The binder covers a mostly helical surface of the anti-sigma-factor antagonist from Halorhodospira, where small and hydrophobic side chains lie beside a tryptophan and are bordered by aspartates and arginines. All structures and binding effects described here are computed, and none has been measured.

Target sequence: MTRAALENGVDGRWRVTGRLELDTVGALWPQGTALFTAEGGVCEIDLAGVERTDSAGVALLIDWTRQARAHGGRLCLCHVPQQLLAIVHASGAEGVLEIADEPA

Starting binder sequence: SFEEIRRRLFEMFREWAREHGVSPEDEEELLELAEEAIDLYARFLASQDPDDELYREALSRVMAPQMEQMIEEFLRRQ

The two are predicted to dock like this:
Amino acid sequence: MTRAALENGVDGRWRVTGRLELDTVGALWPQGTALFTAEGGVCEIDLAGVERTDSAGVALLIDWTRQARAHGGRLCLCHVPQQLLAIVHASGAEGVLEIADEPA
Amino acid sequence: SFEEIRRRLFEMFREWAREHGVSPEDEEELLELAEEAIDLYARFLASQDPDDELYREALSRVMAPQMEQMIEEFLRRQ
């Protein structure tokens, strides 16, 4: 069973993989400091590898997004799974998250 | 502070549980089941800028349904 992981790819894009749920987000949360170093720039996070998520996973992304903006950058989420989008829409969080509409 | 926010979340959750019909006898078991979630959300809320309501509101809207679902699932098992 895969825990959650935050990894940087060779292309410079960050990736989240595994389960992004209540029992996994706590360990992942402090790793987000790596996402906040791009002053004025955009940090892209690829979510294609997220197998499952819940409200805690969305809450993590909201907080990471806030922290990135506080450091002068932006966090952009790509390949967002439908399960995650459903939670975002149900909670109205699309107003605080930047989600890319990228073709596959 | 984290401890103050955590205490308030437990108090709110306890009141919310009573509103849904959880008996005083069962409250402690429910709170134990919810402790991990409350700790996590208290940590998120404690990290927020008090002047930035946009993120605080979004966070609250995300976590409230999860907390209510915990109460409803607990009651179904009773």
């Amino acid at each position: 069973m895969t825990r959650a992981a935050l990894e940087n790819g060779v292309d410079g894009r960050w990736r989240v993989t595994g389960r992004l749920e209540l029992d996994t987000v706590g360990a992942l949360w402090p790793q987000g400091t790596a996402l906040f170093t791009a002053e004025g720039g955009v940090c892209e996070i690829d979510l294609a590898g997220v197998e499952r998520t819940d409200s805690a996973g969305v809450a993590l992304l909201i907080d990471w997004t806030r922290q990135a903006r506080a450091h002068g950058g932006r966090l952009c989420l790509c390949h967002v799974p439908q399960q995650l989008l459903a939670i975002v829409h149900a909670s109205g969080a699309e107003g605080v998250l930047e989600i890319a509409d990228e073709p596959a | 502070s984290f401890e103050e926010i955590r205490r308030r979340l437990f108090e709110m959750f306890r009141e919310w549980a009573r509103e849904h019909g959880v008996s005083p006898e069962d409250e402690e078991e429910l709170l134990e089941l919810a402790e991990e979630a409350i700790d996590l959300y208290a940590r998120f809320l404690a990290s927020q800028d008090p002047d930035d309501e946009l993120y605080r509101e979004a966070l609250s809207r995300v976590m409230a349904p999860q907390m209510e679902q915990m109460i409803e699932e607990f009651l179904r098992r009773q």

Each trial modifies the template, meaning the best design so far, and is compared with it. A substitution carries forward only when its variant becomes the template.

Trial 1 makes p.Tyr55Val in binder helix 3, where the tyrosine lies against target Arg66 and Val96 and hydrogen-bonds to target Arg69. Predicted affinity decreases. Valine reaches only target Val96, which binder Ala58 no longer touches. The long, hydroxyl-tipped ring probably serves to span hydrophobic surface and charged rim.

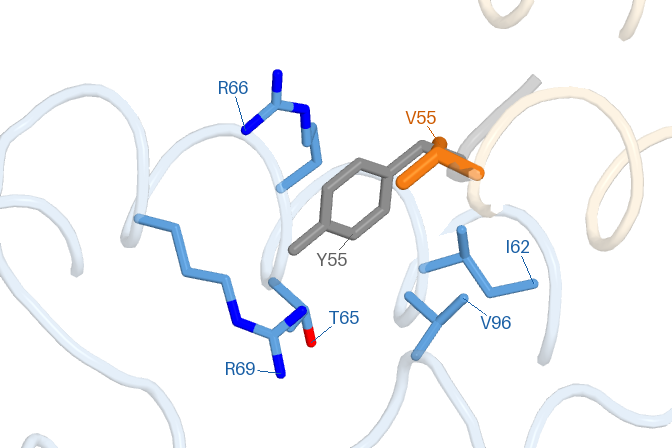
Binder p.Tyr55Val, with the old side chain gray, the new one orange, and target residues including Arg66, Arg69 and Val96 blue. Throughout, dashed lines are the polar contacts of just the one model drawn; some don't hold up in repeat predictions, and the text doesn't count them.

Trial 2 introduces p.Gln66Val, replacing a helix 3 glutamine that hydrogen-bonds to target Asp54 and touches target Ser55. The change is predicted to impair binding. Valine keeps the serine contact but has no polar group for the aspartate, a likely cause of the loss, although contacts also shift elsewhere.

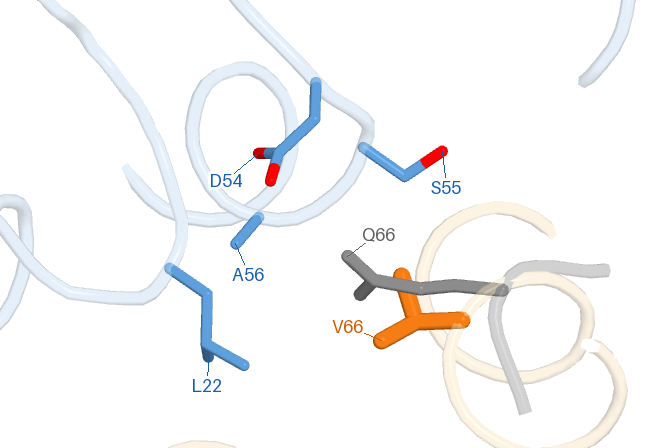
Binder p.Gln66Val beside target Asp54 and Ser55.

In trial 3, p.Leu40Phe alters a helix 2 leucine resting on target Leu22 and Val25. The calculation disfavors it. Phenylalanine meets target Val25, Trp29 and Ala56 but leaves Leu22, suggesting that extra hydrophobic bulk alone does not improve the fit.

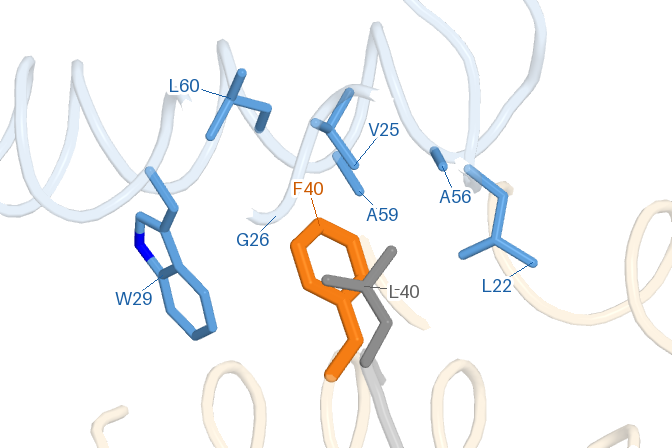
Binder p.Leu40Phe among target Leu22, Val25, Trp29 and Ala56.

Trial 4 tests p.Tyr41Asn in helix 2, where the tyrosine hydrogen-bonds to the backbone of target Ala56. The result is a predicted loss. Asparagine makes no lasting contact with the target, probably because it is too short to reach that backbone.

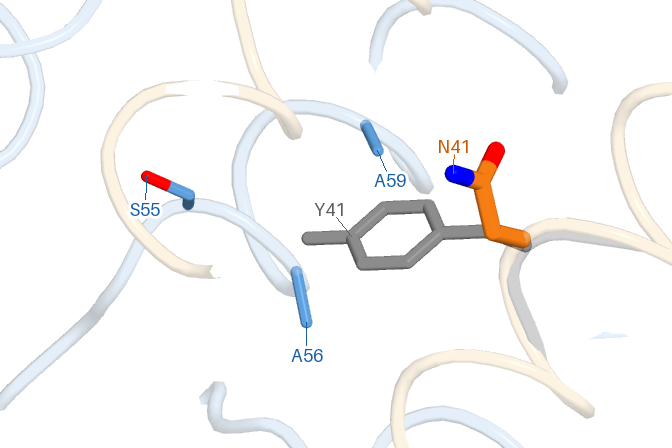
Binder p.Tyr41Asn with target Ser55, Ala56 and Ala59.

Trial 5 places p.Gln48Ala in the loop between helices 2 and 3, where the glutamine hydrogen-bonds to target Asp63 and Arg66. Predicted affinity increases, and this variant becomes the template. Alanine still touches target Arg66 but forms neither bond, so the contacts do not explain the gain.

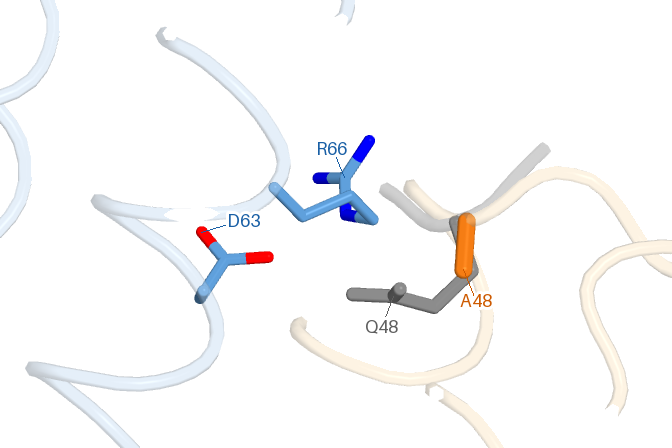
Binder p.Gln48Ala beside target Asp63 and Arg66.

In trial 6, p.Tyr41His replaces the tyrosine that bonds to the backbone of target Ala56 and now also touches target Ala59. This is predicted to be damaging. Histidine holds no persistent contact, although binder Met63 picks up target Ala59. The smaller ring seems to lack the necessary reach.

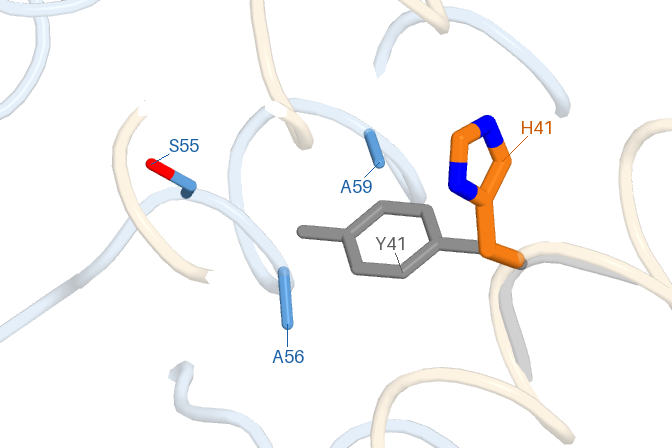
Binder p.Tyr41His with target Ser55, Ala56 and Ala59.

Trial 7 makes p.Phe44Leu in helix 2, where the ring sits against target Trp29, Ala59, Leu60 and Asp63. Predicted affinity falls. Leucine loses target Leu60, and binder Ala48 parts from target Arg66, while binder Leu40 gains target Trp29. The smaller side chain may leave this part of the interface underfilled.

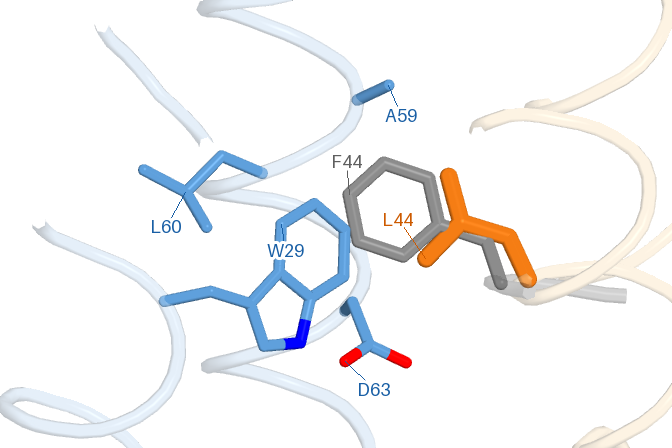
Binder p.Phe44Leu among target Trp29, Ala59, Leu60 and Asp63.

Trial 8 combines p.Glu36Arg, p.Leu40Tyr and p.Phe44Leu along helix 2. The glutamate touches target Leu22, the leucine target Leu22 and Val25, and the phenylalanine target Trp29, Ala59, Leu60 and Asp63. The combination is predicted to improve binding, and all three substitutions enter the template.

Binder Arg36 forms a salt bridge with target Asp23. Binder Tyr40 keeps the leucine's partners, adds target Ala56, and hydrogen-bonds to the target backbone at Ala56 and Leu60. Binder Leu44 again lacks the contact with target Leu60, so the tyrosine may compensate for a substitution that is disfavored alone. No single change can take the credit.

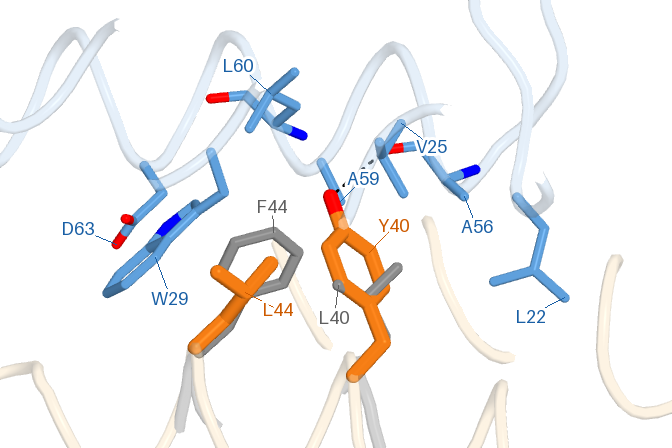
Binder p.Leu40Tyr and p.Phe44Leu with target Leu22, Val25, Trp29, Ala56 and Leu60.

Trial 9 applies p.Arg43Asp to a helix 2 arginine with no stable target partner. It is predicted to be tolerated, with essentially no change, and the template stays. Aspartate touches target Trp29, but the indifference to charge reversal suggests a peripheral position.

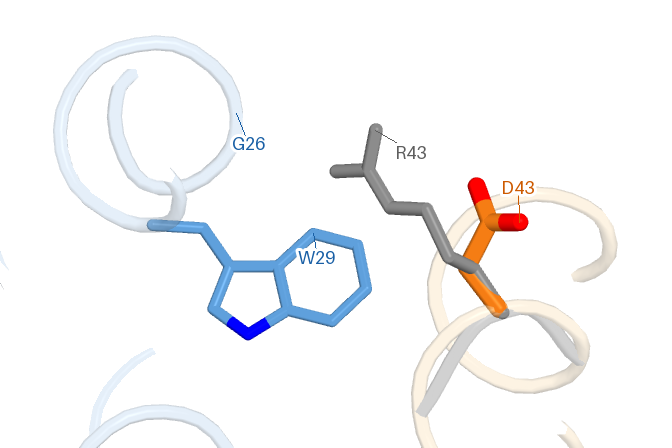
Binder p.Arg43Asp near target Gly26 and Trp29.

Trial 10 joins p.Tyr40His, p.Leu44Tyr and p.Ala58Val. The tyrosine bonds to the target backbone, the leucine meets target Trp29, Ala59 and Asp63, and the helix 3 alanine touches target Val96. The predicted loss is large. The variant cannot be placed reliably on the target. Lost hydrogen bonds and crowding by larger side chains are plausible causes that cannot be separated.

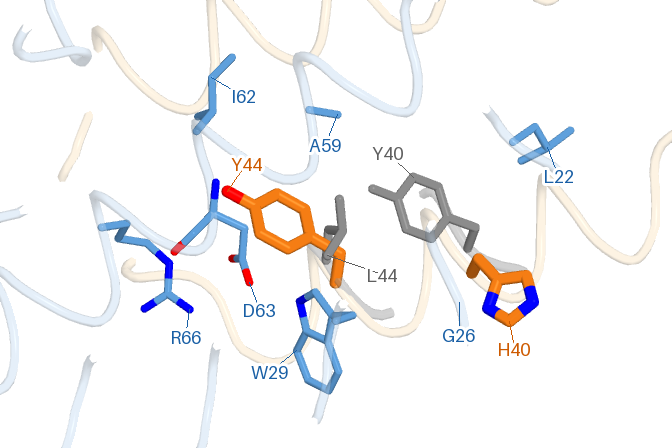
Binder p.Tyr40His and p.Leu44Tyr, overlaid on the template's pose, with target Leu22, Trp29, Ala59 and Asp63.

Trial 11 brings together p.Arg43Trp, p.Arg61Leu and p.Pro65Glu. Of the old residues, only Arg61 in helix 3 steadily engages the target, touching its Ser91 and bonding to that residue's backbone. The set is disfavored by the calculation. Tryptophan meets target Trp29, leucine touches target Ser91 without the bond, and glutamate grazes target Ser55 and Ala90. Binder Leu44 loses target Trp29, and binder Ser47 loses its bonds to target Asp63 and Arg66. The new contacts apparently fail to repay these losses.

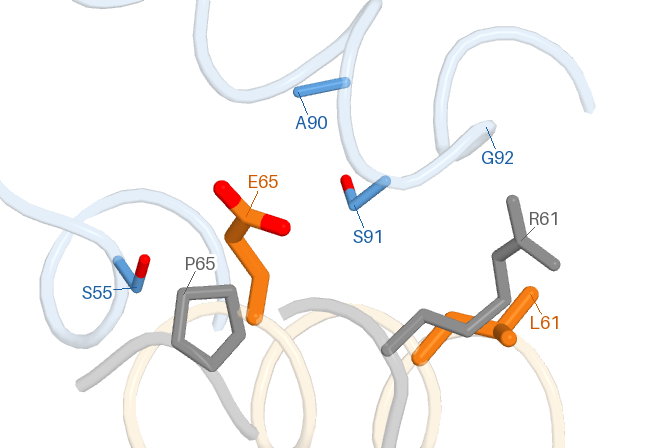
Binder p.Arg61Leu and p.Pro65Glu near target Ser55, Ala90 and Ser91.

Trial 12 makes p.Arg36Asn, p.Ala37Arg and p.Asp52Leu. The arginine pairs with target Asp23, the neighboring alanine touches target Leu22, and the loop aspartate brushes target Arg66. Predicted affinity decreases sharply. Asparagine finds no steady partner, while the new arginine and leucine lie against target Leu22 and Arg66, respectively. The salt bridge and binder Tyr41's bond to the target backbone both disappear, which may account for the decline.

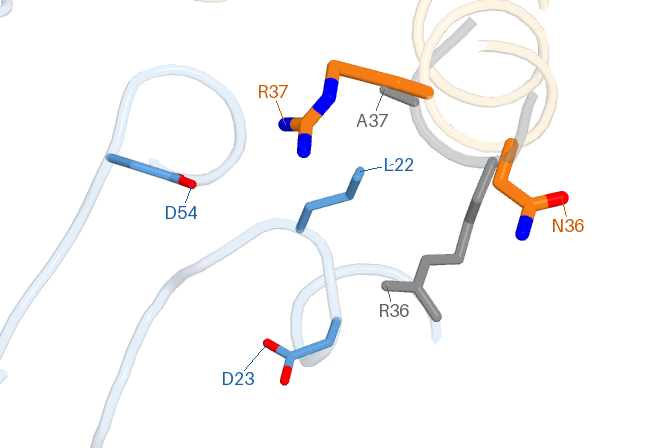
Binder p.Arg36Asn and p.Ala37Arg with target Leu22, Asp23 and Asp54.

In trial 13, p.Asp52Asn neutralizes the loop aspartate that skims target Arg66. Predicted affinity is about the same, and the template is retained. Asparagine has no regular contact, while binder Tyr55 gains a bond to target Arg69 and leaves target Ile62. The aspartate's charge probably contributes little from where it sits.

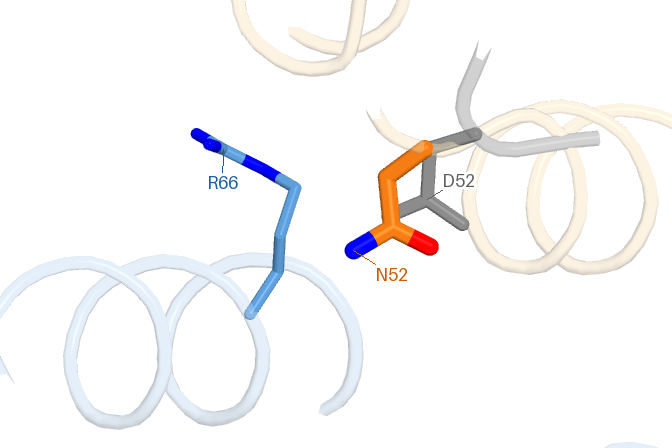
Binder p.Asp52Asn near target Arg66.

Trial 14 tests p.Val62Tyr in helix 3. The valine nestles among target Ser55, Val58, Ala59 and Ser91, and its backbone bonds to that Ser55. The substitution is predicted to be severely damaging. No dependable binding arrangement emerges, most likely because this hollow is too small for a tyrosine ring.

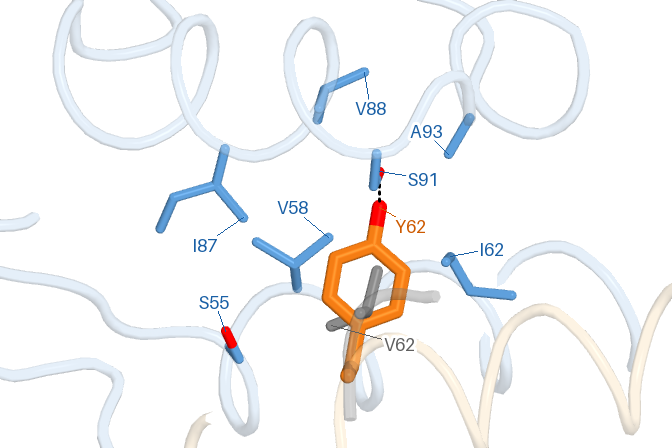
Binder p.Val62Tyr with target Ser55, Val58, Ile62 and Ser91.

Trial 15 combines p.Tyr40Leu, p.Arg43Lys and p.Ala48Lys. The tyrosine bonds to the target backbone at Ala56 and Leu60, the arginine has no steady partner, and the alanine touches target Arg66. The calculation strongly disfavors the set. Binder Leu40 and Lys43 both meet target Trp29, while binder Lys48 stays unengaged. Binder Asp52 gains a salt bridge to target Arg66, but the hydrogen bonds from binder positions 40, 41 and 47 are disrupted, suggesting that helix 2 sits differently.

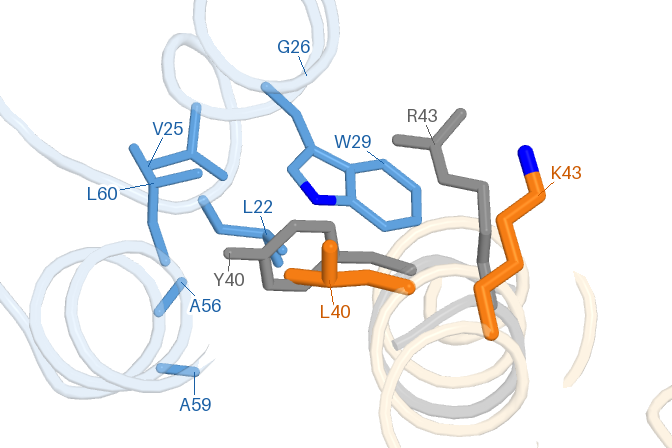
Binder p.Tyr40Leu and p.Arg43Lys with target Leu22, Trp29, Ala56 and Leu60.

Trial 16 introduces p.Asp52Glu, lengthening the loop residue that only grazes target Arg66. The outcome is a predicted gain, and the variant becomes the template. Glutamate lies along that arginine and forms a salt bridge with it, while binder Tyr55 trades target Ile62 for Thr65. The extra methylene probably brings the charge within reach, consistent with the negligible effect of neutralizing the shorter aspartate.

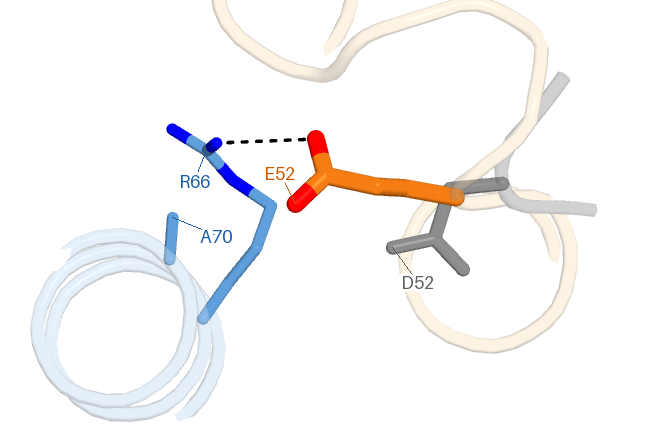
Binder p.Asp52Glu beside target Arg66 and Ala70.

Trial 17 makes p.Ser47Lys, p.Glu52Tyr and p.Val62Asp. The helix 2 serine bonds to target Asp63 and Arg66, the glutamate pairs with the same arginine, and the valine fills the hollow by target Val58. Together they are predicted to impair binding greatly. The binder's placement becomes uncertain. Burying a carboxylate in the valine's place is a plausible cause, as is removing the arginine's partners.

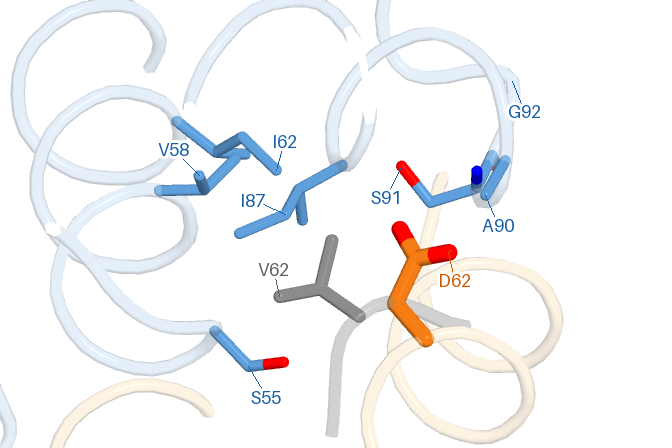
Binder p.Val62Asp, overlaid on the template's pose, with target Ser55, Val58, Ile62 and Ser91.

Trial 18 applies p.Tyr41His to the current template, whose tyrosine touches target Ala56 and Ala59 and bonds to the backbone of the former. Predicted affinity decreases. Histidine merely brushes both alanines and loses the bond, again pointing to insufficient reach.

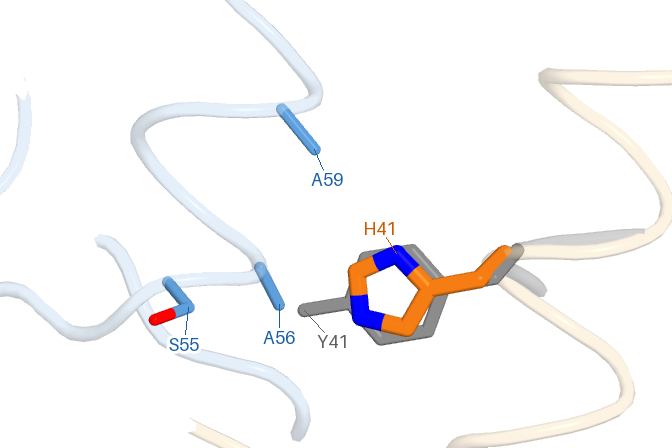
Binder p.Tyr41His near target Ser55, Ala56 and Ala59.

The best design overall is the template from trial 16, which carries p.Glu36Arg, p.Leu40Tyr, p.Phe44Leu, p.Gln48Ala and p.Asp52Glu. It is predicted to bind far better than the starting design, and its interface is modelled with confidence.

Final binder sequence: SFEEIRRRLFEMFREWAREHGVSPEDEEELLELAERAIDYYARLLASADPDEELYREALSRVMAPQMEQMIEEFLRRQ

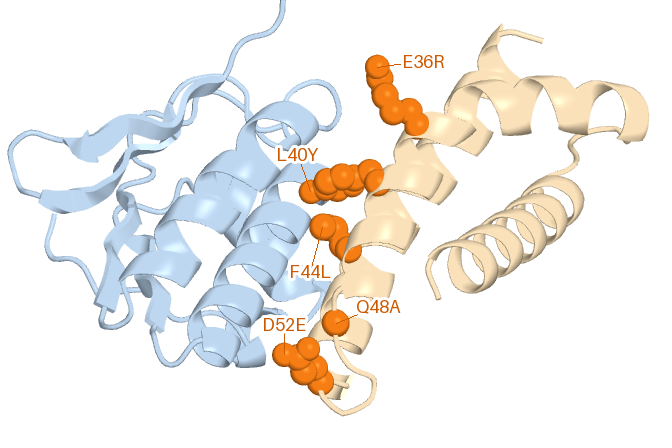
The final complex, with the target pale blue, the binder pale orange, and side chains that differ from the start as orange spheres.

The predictions favor a binder that covers the target's hydrophobic center while hydrogen-bonding to its backbone. Tyrosines at binder positions 40 and 41 do both, although the case for Tyr40 rests on combined substitutions. Binder position 44 suits a hydrophobic side chain, with leucine favored only alongside Arg36 and Tyr40. On helix 3, the calculations prefer compact valine at 62, tyrosine at 55 and a hydrogen-bonding glutamine at 66.

At the rim, they favor complementary charges with enough reach: binder Glu52 for target Arg66 and, less certainly, binder Arg36 for target Asp23. Binder Ser47 supplies nearby hydrogen bonds, alanine is preferred to glutamine at binder position 48, and position 43 accepts arginine or aspartate. The changes to avoid, by these predictions, are shortening binder Tyr41 or Tyr55, placing a ring without a hydroxyl at position 40, and putting bulk, or probably charge, at position 62.